# An antibody Fv against bifunctional ornithine acetyltransferase/N-acetylglutamate synthase

The target is a bacterial bifunctional ornithine acetyltransferase/N-acetylglutamate synthase.

Target sequence: GATKLISVNVSGAKSISDARKIGKTIVSSNLVKSAIFGEDANFGRIITAIGYSGCEIDPKCTYVQLNQIPVVDKGMAVLFDEQAMSNTLTHEHVTIDVQLGLGNAAATAYGCDLSYDYVRINGSYRT

Starting Fv, each chain numbered sequentially: VH: EVQLVESGGGLVQPGGSLRLSCAASGFTSDESFLHWVRQAPGKGLEWVASINLGSGNTYYADSVKGRFTISADTSKNTAYLQMNSLRAEDTAVYYCARAGFDEDDHDRGYWGQGTLVTVSS VL: DIQMTQSPSSLSASVGDRVTITCRASQSSLFDFAWYQQKPGKAPKLLIYSVSILQSGVPSRFSGSRSGTDFTLTISSLQPEDFATYYCQQTDFGYELTFGQGTKVEIK

Computed backbone of the complex, before any changes:
């Protein structure tokens, strides 16, 4: 069936371990995947995944883009054209960029909206 | 099935201390939040504190920072709220609650029945 | 600062009515919303999480939606057991919770 590639780029983490964990938490989330599959710009699911990762975050330093459109700046929602955002979510590649503002570590995680096994290229686990 | 049971409430004088416990059973995941939420008589719900059970990270409402401490002992499946320097406005029923994150997370949405704390001379 | 305005503070309705309760978030608000039902003397019960997802075991007459900064709980056909107070709840990052003031629903 049809599948979307989800790329999560985490930067500004205090450690590579934190960057990886945040990225894995986002791409492994069924709530995030279901929003992307439904072409729904519910970026609150991304923010919640960051919080549940257990990694150090400072909300006032957190910046998030979905398909290169800012949705969170300094930990606050920013206005964007919701219809235009939904249109970008029809693409087969969806990119989530997270900047934590806490350090210089970065990592990238990849996932698929239909398969957990692809998400765990570096250490696959069931979810 | 997760079950949560609060205990430790009671009558205490202003400036006093009290320790609440939230005993849990049926947990299947350590990667969720446990929250303390209180409700003063006749009033709405107010968040007090949270702990990420996996990382141990703790978070507090401004009204309780410096006075209350949330903690957890995962070996006993119990969370705690240490309340110091209690004030009359801390009078409330205190609930512990577990909020899961993911769609298939079975630990979401469970609340205890609450324990009453009364701060009065 | 995150502020939520829940309305109405109370309402009276007949069995079978459609009931709508709204929380309006400030523009600084994030993102994840839940709705709770609380009956007198009982703990709150989760109805809706993640804006629109129905918690397991909750009747399908309950639904949640968002339009901009307005988050809405709808009861499509009010039943006698729906007499309760309803709270919206917003969270930032899953750990900072903010509750609305509550809406008391009374059955006529």
């Amino acid at each position: 069936g049809a599948t979307k590639l989800i790329s999560v780029n985490v930067s500004g983490a205090k450690s590579i371990s934190d960057a990886r964990k945040i990225g894995k938490t986002i791409v492994s989330s069924n709530l995030v995947k279901s929003a992307i599959f439904g072409e729904d710009a519910n970026f609150g699911r991304i923010i919640t995944a960051i919080g549940y990762s257990g990694c150090e975050i400072d909300p006032k330093c957190t910046y998030v883009q979905l398909n290169q459109i800012p949705v969170v700046d300094k930990g606050m929602a920013v206005l964007f054209d919701e219809q235009a955002m939904s249109n970008t979510l029809t693409h087969e590649h969806v990119t989530i960029d997270v900047q934590l503002g806490l350090g210089n570590a970065a990592a990238t995680a990849y996932g698929c909206d239909l398969s957990y096994d692809y998400v765990r290229i570096n250490g696959s686990y069931r979810t | 099935e997760v079950q949560l049971v609060e205990s430790g409430g009671g009558l205490v004088q202003p400036g006093g201390s009290l320790r609440l416990s939230c005993a849990a059973s049926g947990f299947t995941s350590d990667e969720s939040f446990l929250h303390w939420v209180r409700q003063a008589p006749g009033k709405g719900l107010e968040w007090v504190a949270s702990i990420n059970l996996g990382s141990g990270n703790t978070y507090y409402a401004d009204s309780v920072k410096g006075r209350f401490t949330i903690s957890a002992d995962t070996s006993k499946n119990t969370a705690y709220l240490q309340m110091n320097s209690l004030r009359a406005e801390d009078t409330a029923v205190y609930y512990c609650a577990r909020a899961g994150f993911d769609e298939d997370d079975h630990d979401r949405g469970y609340w205890g029945q609450g324990t009453l704390v009364t701060v009065s001379s | 600062d995150i502020q939520m305005t829940q309305s109405p503070s109370s309402l009276s309705a007949s069995v079978g009515d459609r009931v709508t309760i709204t929380c309006r978030a400030s523009q600084s608000s994030l993102f994840d919303f839940a709705w709770y039902q609380q009956k007198p003397g009982k703990a709150p019960k989760l109805l809706i999480y993640s804006v629109s997802i129905l918690q397991s075991g909750v009747p399908s007459r309950f639904s949640g939606s968002r339009s901009g900064t307005d988050f809405t709980l709808t009861i499509s056909s009010l039943q006698p057991e729906d007499f309760a107070t309803y709270y919206c709840q917003q969270t930032d990052f899953g750990y900072e919770l903010t509750f609305g003031q509550g809406t008391k629903v009374e059955i006529k």

All structures and effects on binding described here are computed, not measured.

## Light aspartate 32 to glutamine

Light Asp32 hydrogen-bonds to target Thr48. Its mutation to glutamine is predicted to weaken binding. Gln32 rests against target Gly44 without that bond, suggesting that the longer, neutral side chain suits the threonine hydroxyl less well. The starting design remains the parent.

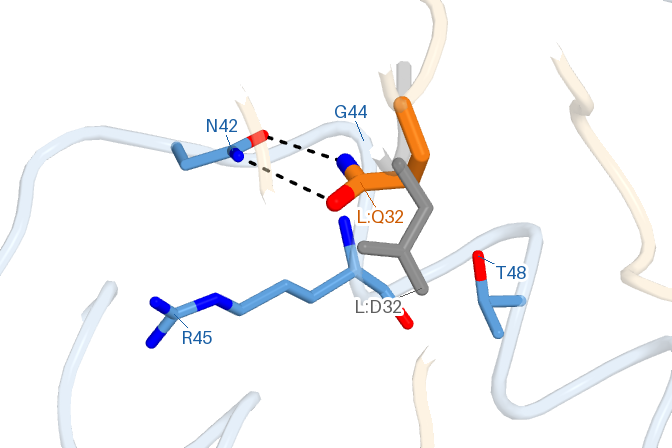
Light aspartate 32 to glutamine near target Gly44 and Thr48, with the old side chain gray, the new one orange and target residues blue. Only one of the repeated predictions is pictured each time, with dashes for its possible hydrogen bonds; the discussion ignores those that don't recur across predictions.

## Heavy arginine 108 to lysine, light tyrosine 95 to isoleucine

Heavy Arg108 has no stable target contact, and light Tyr95 grazes target Ile57 and Pro59. With lysine and isoleucine in their places, predicted affinity is about unchanged. The replacements are equally peripheral, which may explain the tolerance, although some light-chain contacts elsewhere disappear. Neither is kept.

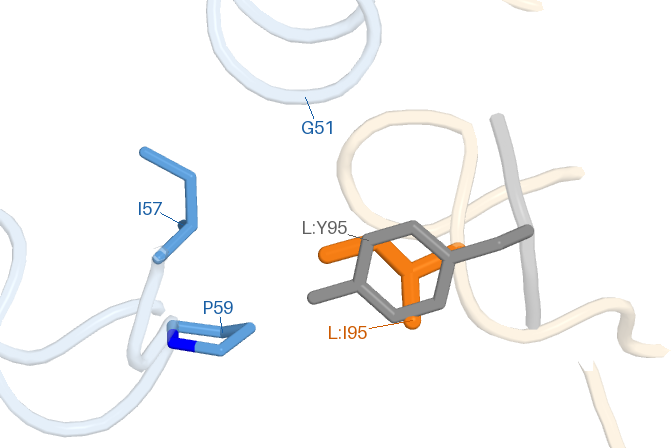
Light tyrosine 95 to isoleucine beside target Ile57 and Pro59.

## Heavy asparagine 52 to tyrosine, heavy phenylalanine 101 to leucine

Heavy Asn52 skims target Gly51, Tyr52 and Gly54, while heavy Phe101 lies against target Ser29, Thr48, Ala49 and Tyr52. The variant with tyrosine and leucine is expected to be a stronger binder and becomes the parent.

Heavy Tyr52 meets target Tyr52 and Gly54, hydrogen-bonding to the former's backbone, and heavy Ser55 gains a bond to the latter's. Leu101 keeps the phenylalanine's partners except Ser29. The tyrosine's reach plausibly outweighs contacts lost elsewhere, but neither mutation is tested alone.

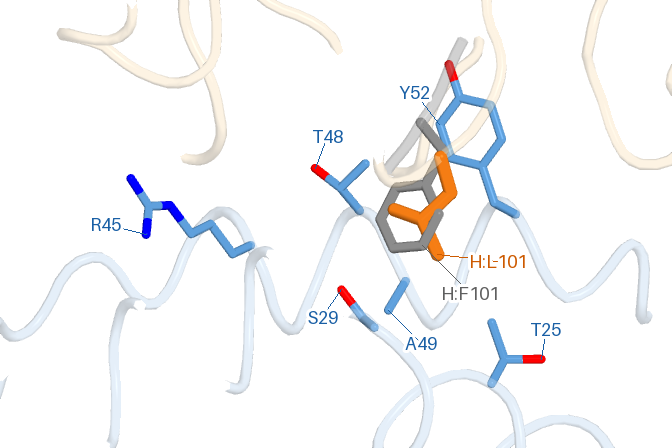
Heavy phenylalanine 101 to leucine among target Ser29, Thr48, Ala49 and Tyr52.

## Heavy alanine 99 to threonine, light glycine 94 to leucine

Heavy Ala99 and light Gly94 both brush target Tyr52. Substituting threonine and leucine is predicted to impair binding, so the parent stands. Thr99 hydrogen-bonds to target Tyr52 and Leu94 reaches target Pro59, but heavy Ser55 and Asn57 lose their bonds to the target Gly54 backbone. The added bulk may displace neighboring loops.

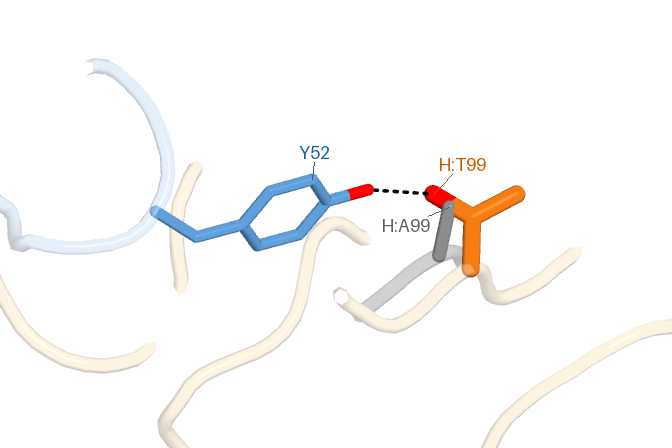
Heavy alanine 99 to threonine next to target Tyr52.

## Heavy phenylalanine 33 to glycine

Heavy Phe33 covers target Gly51 and Tyr52. With glycine here, the Fv is far less likely to bind, by the model, and the mutation is dropped. No reliable bound structure emerges, so the loss of important ring packing is only an inference.

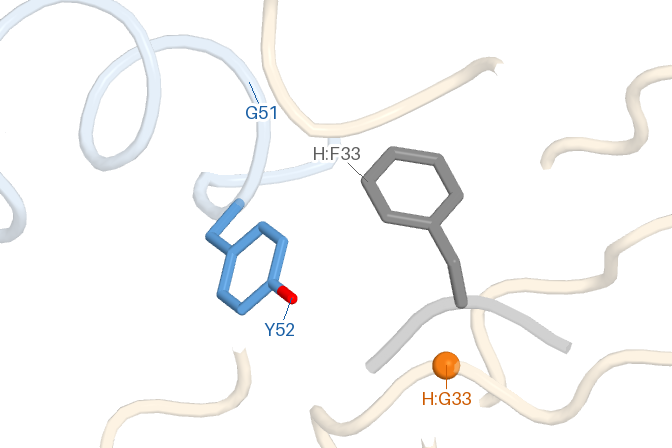
Heavy phenylalanine 33 to glycine by target Gly51 and Tyr52.

## Heavy phenylalanine 33 to threonine

The same ring over target Gly51 and Tyr52 now gives way to threonine. This is expected to reduce affinity sharply, and again the complex cannot be modelled with confidence. A small branched side chain apparently cannot replace the broad aromatic surface, and Phe33 stays.

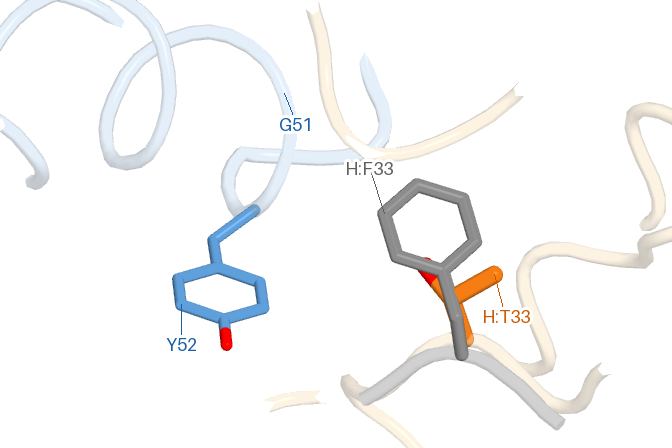
Heavy phenylalanine 33 to threonine by target Gly51 and Tyr52.

## Light serine 50 to alanine

Light Ser50 hydrogen-bonds to target Arg45. Mutation to alanine is predicted to leave binding much the same. Ala50 only grazes target Leu31, Asn42 and Arg45, so the bond seems dispensable, perhaps because water can replace it. The parent is retained.

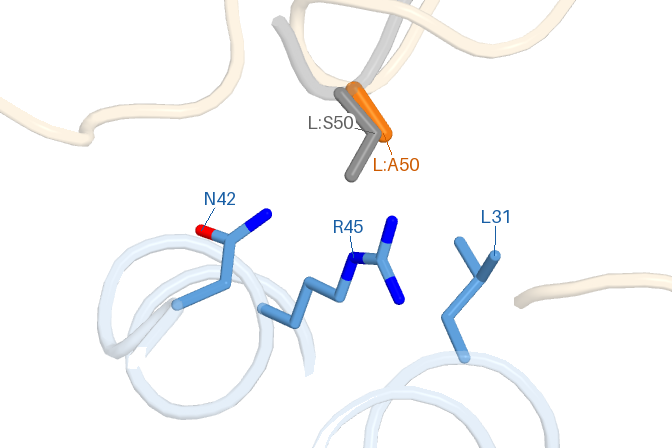
Light serine 50 to alanine near target Leu31, Asn42 and Arg45.

## Heavy alanine 99 to methionine, heavy aspartate 107 to proline

Heavy Ala99 touches target Tyr52 lightly, and heavy Asp107 has no lasting target contact. Methionine and proline together are predicted to strengthen binding, and both enter the parent. The contacts hardly change and do not explain the gain. Proline might stiffen the loop, but its contribution is not isolated.

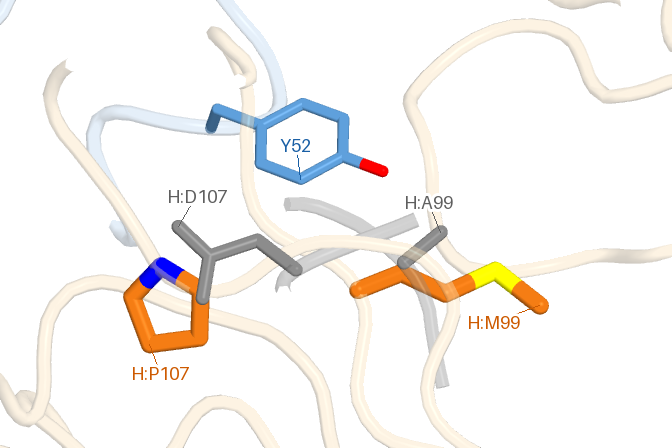
Heavy alanine 99 to methionine and aspartate 107 to proline, with target Tyr52.

## Heavy methionine 99 to tyrosine, light serine 29 to tyrosine

Heavy Met99 skims target Tyr52, and light Ser29 rests on target Met76. With tyrosine at both positions, the variant is expected to be a much weaker binder and is set aside. The rings keep those partners, but the Fv shifts and heavy Leu101 loses target Ala49. One or both rings may be too bulky.

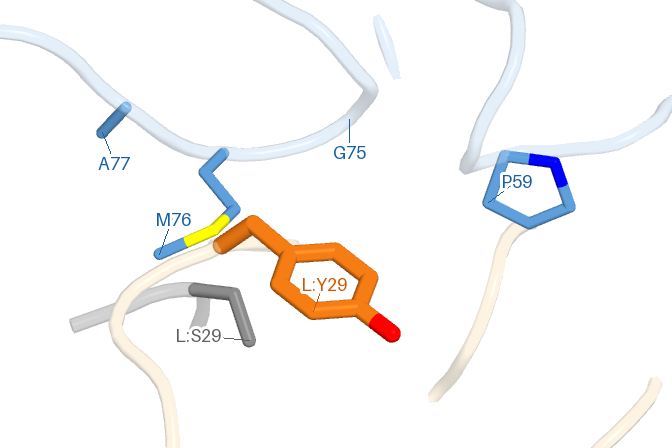
Light serine 29 to tyrosine near target Gly75, Met76 and Ala77.

## Light aspartate 92 to tyrosine

Light Asp92 makes glancing contact with target Ile47 and Thr48. Tyrosine here is predicted to improve binding and is carried forward.

Tyr92 lies against target Pro59 and Gly75 and hydrogen-bonds to the Gly75 backbone. This uncharged patch probably suits a hydroxyl-tipped ring better than a short carboxylate. Heavy Met99 and Asp102 also gain contacts, while a few light-chain contacts lapse.

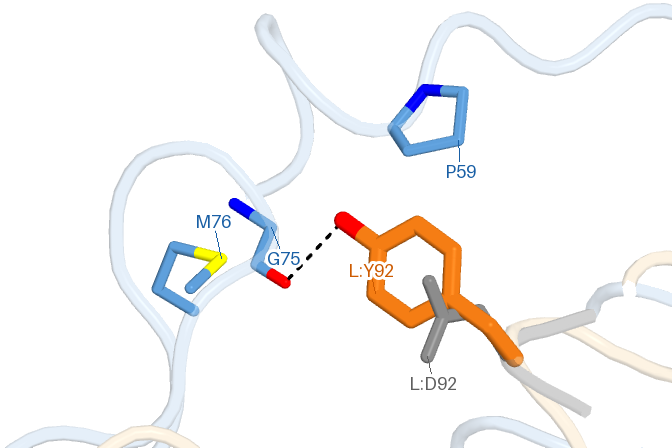
Light aspartate 92 to tyrosine with target Pro59, Gly75 and Met76.

## Light glycine 94 to methionine

Light Gly94 sits just within reach of target Tyr52. Methionine is predicted to weaken binding greatly, so the parent keeps glycine. Met94 presses on target Thr48 and Tyr52, while heavy Tyr52 loses its packing on that tyrosine and heavy Met99 its backbone bond to it. The side chain may crowd the site, or the loop may need glycine's flexibility.

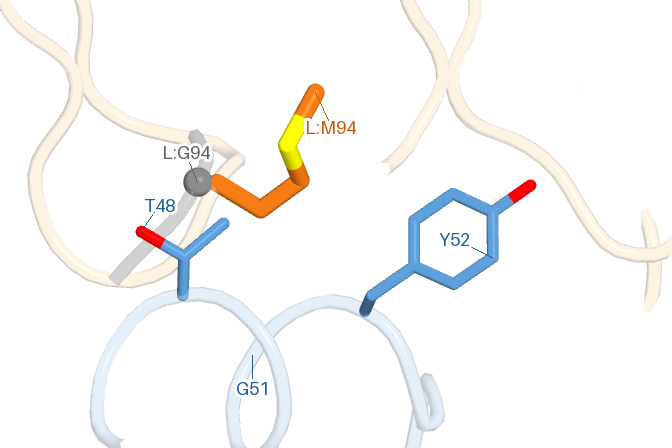
Light glycine 94 to methionine beside target Thr48, Gly51 and Tyr52.

## Light leucine 30 to tyrosine, light glycine 94 to methionine

Light Leu30 contacts target Met76 and Ala77, and light Gly94 borders target Tyr52. A large drop in affinity is expected with tyrosine and methionine, and neither is adopted. Tyr30 contacts target Phe43 instead, Met94 again meets target Thr48 and Tyr52, and heavy Leu101 and Asp102 lose contacts. Methionine alone could account for the result, leaving the tyrosine's effect unclear.

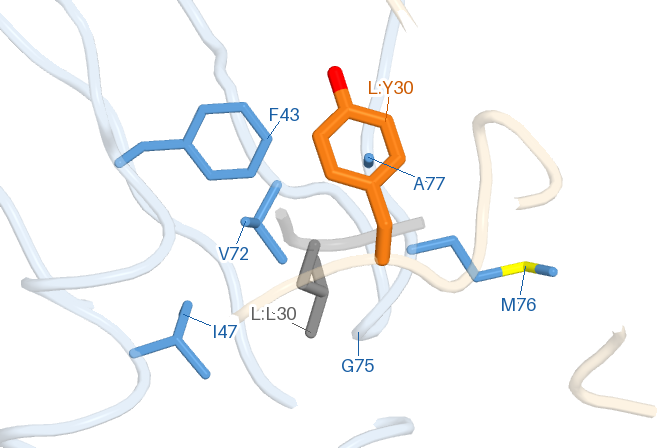
Light leucine 30 to tyrosine among target Phe43, Met76 and Ala77.

## Light tyrosine 95 to isoleucine

Light Tyr95 grazes target Pro59 in this parent. Isoleucine, now introduced alone, is predicted to roughly preserve binding. Ile95 settles against target Ile57, apparently trading one minor nonpolar contact for another. The parent is unchanged.

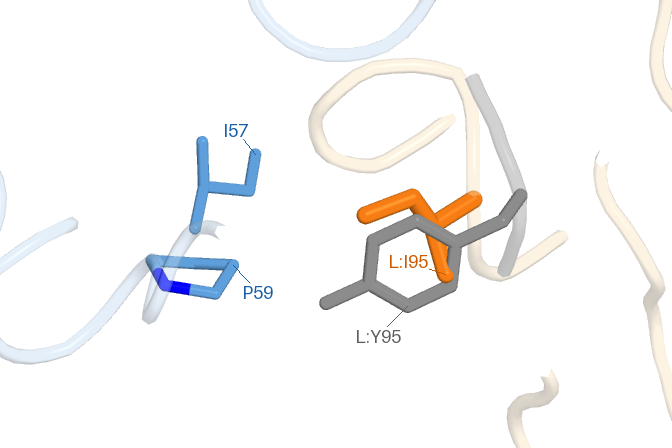
Light tyrosine 95 to isoleucine near target Ile57 and Pro59.

## Heavy histidine 106 to tyrosine, light glycine 94 to methionine

Heavy His106 lacks a persistent target contact, and light Gly94 brushes target Tyr52. By the model, the variant with tyrosine and methionine is much less likely to bind, and it is not kept. Tyr106 reaches target Leu31, but Met94 again abuts target Thr48 and Tyr52, and heavy Met99, Leu101 and Asp102 lose contacts. Methionine is once more the likely cause.

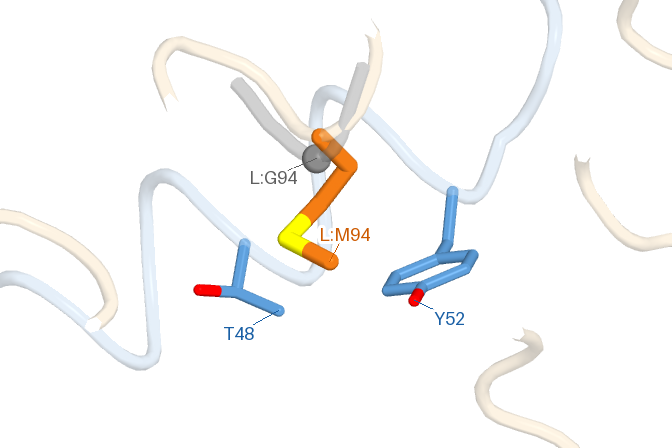
Light glycine 94 to methionine with target Thr48 and Tyr52.

## What the target asks of a binder

The best design combines heavy asparagine 52 to tyrosine, alanine 99 to methionine, phenylalanine 101 to leucine and aspartate 107 to proline with light aspartate 92 to tyrosine. It is expected to be a far stronger binder than the starting Fv, and its interface is modelled with confidence.

Its sequence: VH: EVQLVESGGGLVQPGGSLRLSCAASGFTSDESFLHWVRQAPGKGLEWVASIYLGSGNTYYADSVKGRFTISADTSKNTAYLQMNSLRAEDTAVYYCARMGLDEDDHPRGYWGQGTLVTVSS VL: DIQMTQSPSSLSASVGDRVTITCRASQSSLFDFAWYQQKPGKAPKLLIYSVSILQSGVPSRFSGSRSGTDFTLTISSLQPEDFATYYCQQTYFGYELTFGQGTKVEIK

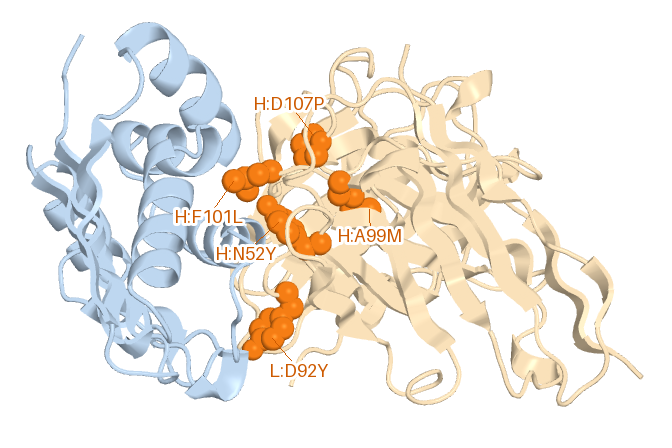
The whole complex, with the target pale blue, the binder pale orange and the mutated side chains as orange spheres.

The predictions favor aromatic and nonpolar cover for the target helix spanning Ile47 to Tyr52, supplied by heavy Phe33, Tyr52 and Leu101 and light Phe93. They also favor polar groups that reach the target backbone: heavy Tyr52 at target Tyr52, heavy Ser55 and Asn57 at Gly54, heavy Asp102 at Asn30 and Leu31, and light Tyr92 at Gly75. Light Asp32 is preferred to glutamine opposite target Thr48, and heavy Met99 and Pro107 are favored as a pair. Modelled salt bridges, untested by mutation, join heavy Glu31 to target Lys21 and light Arg66 to target Glu82.

Light positions 50 and 95 tolerate the mutations tried. The predictions argue against shrinking heavy Phe33, putting a bulky residue at light 94, or pairing tyrosines at heavy 99 and light 29.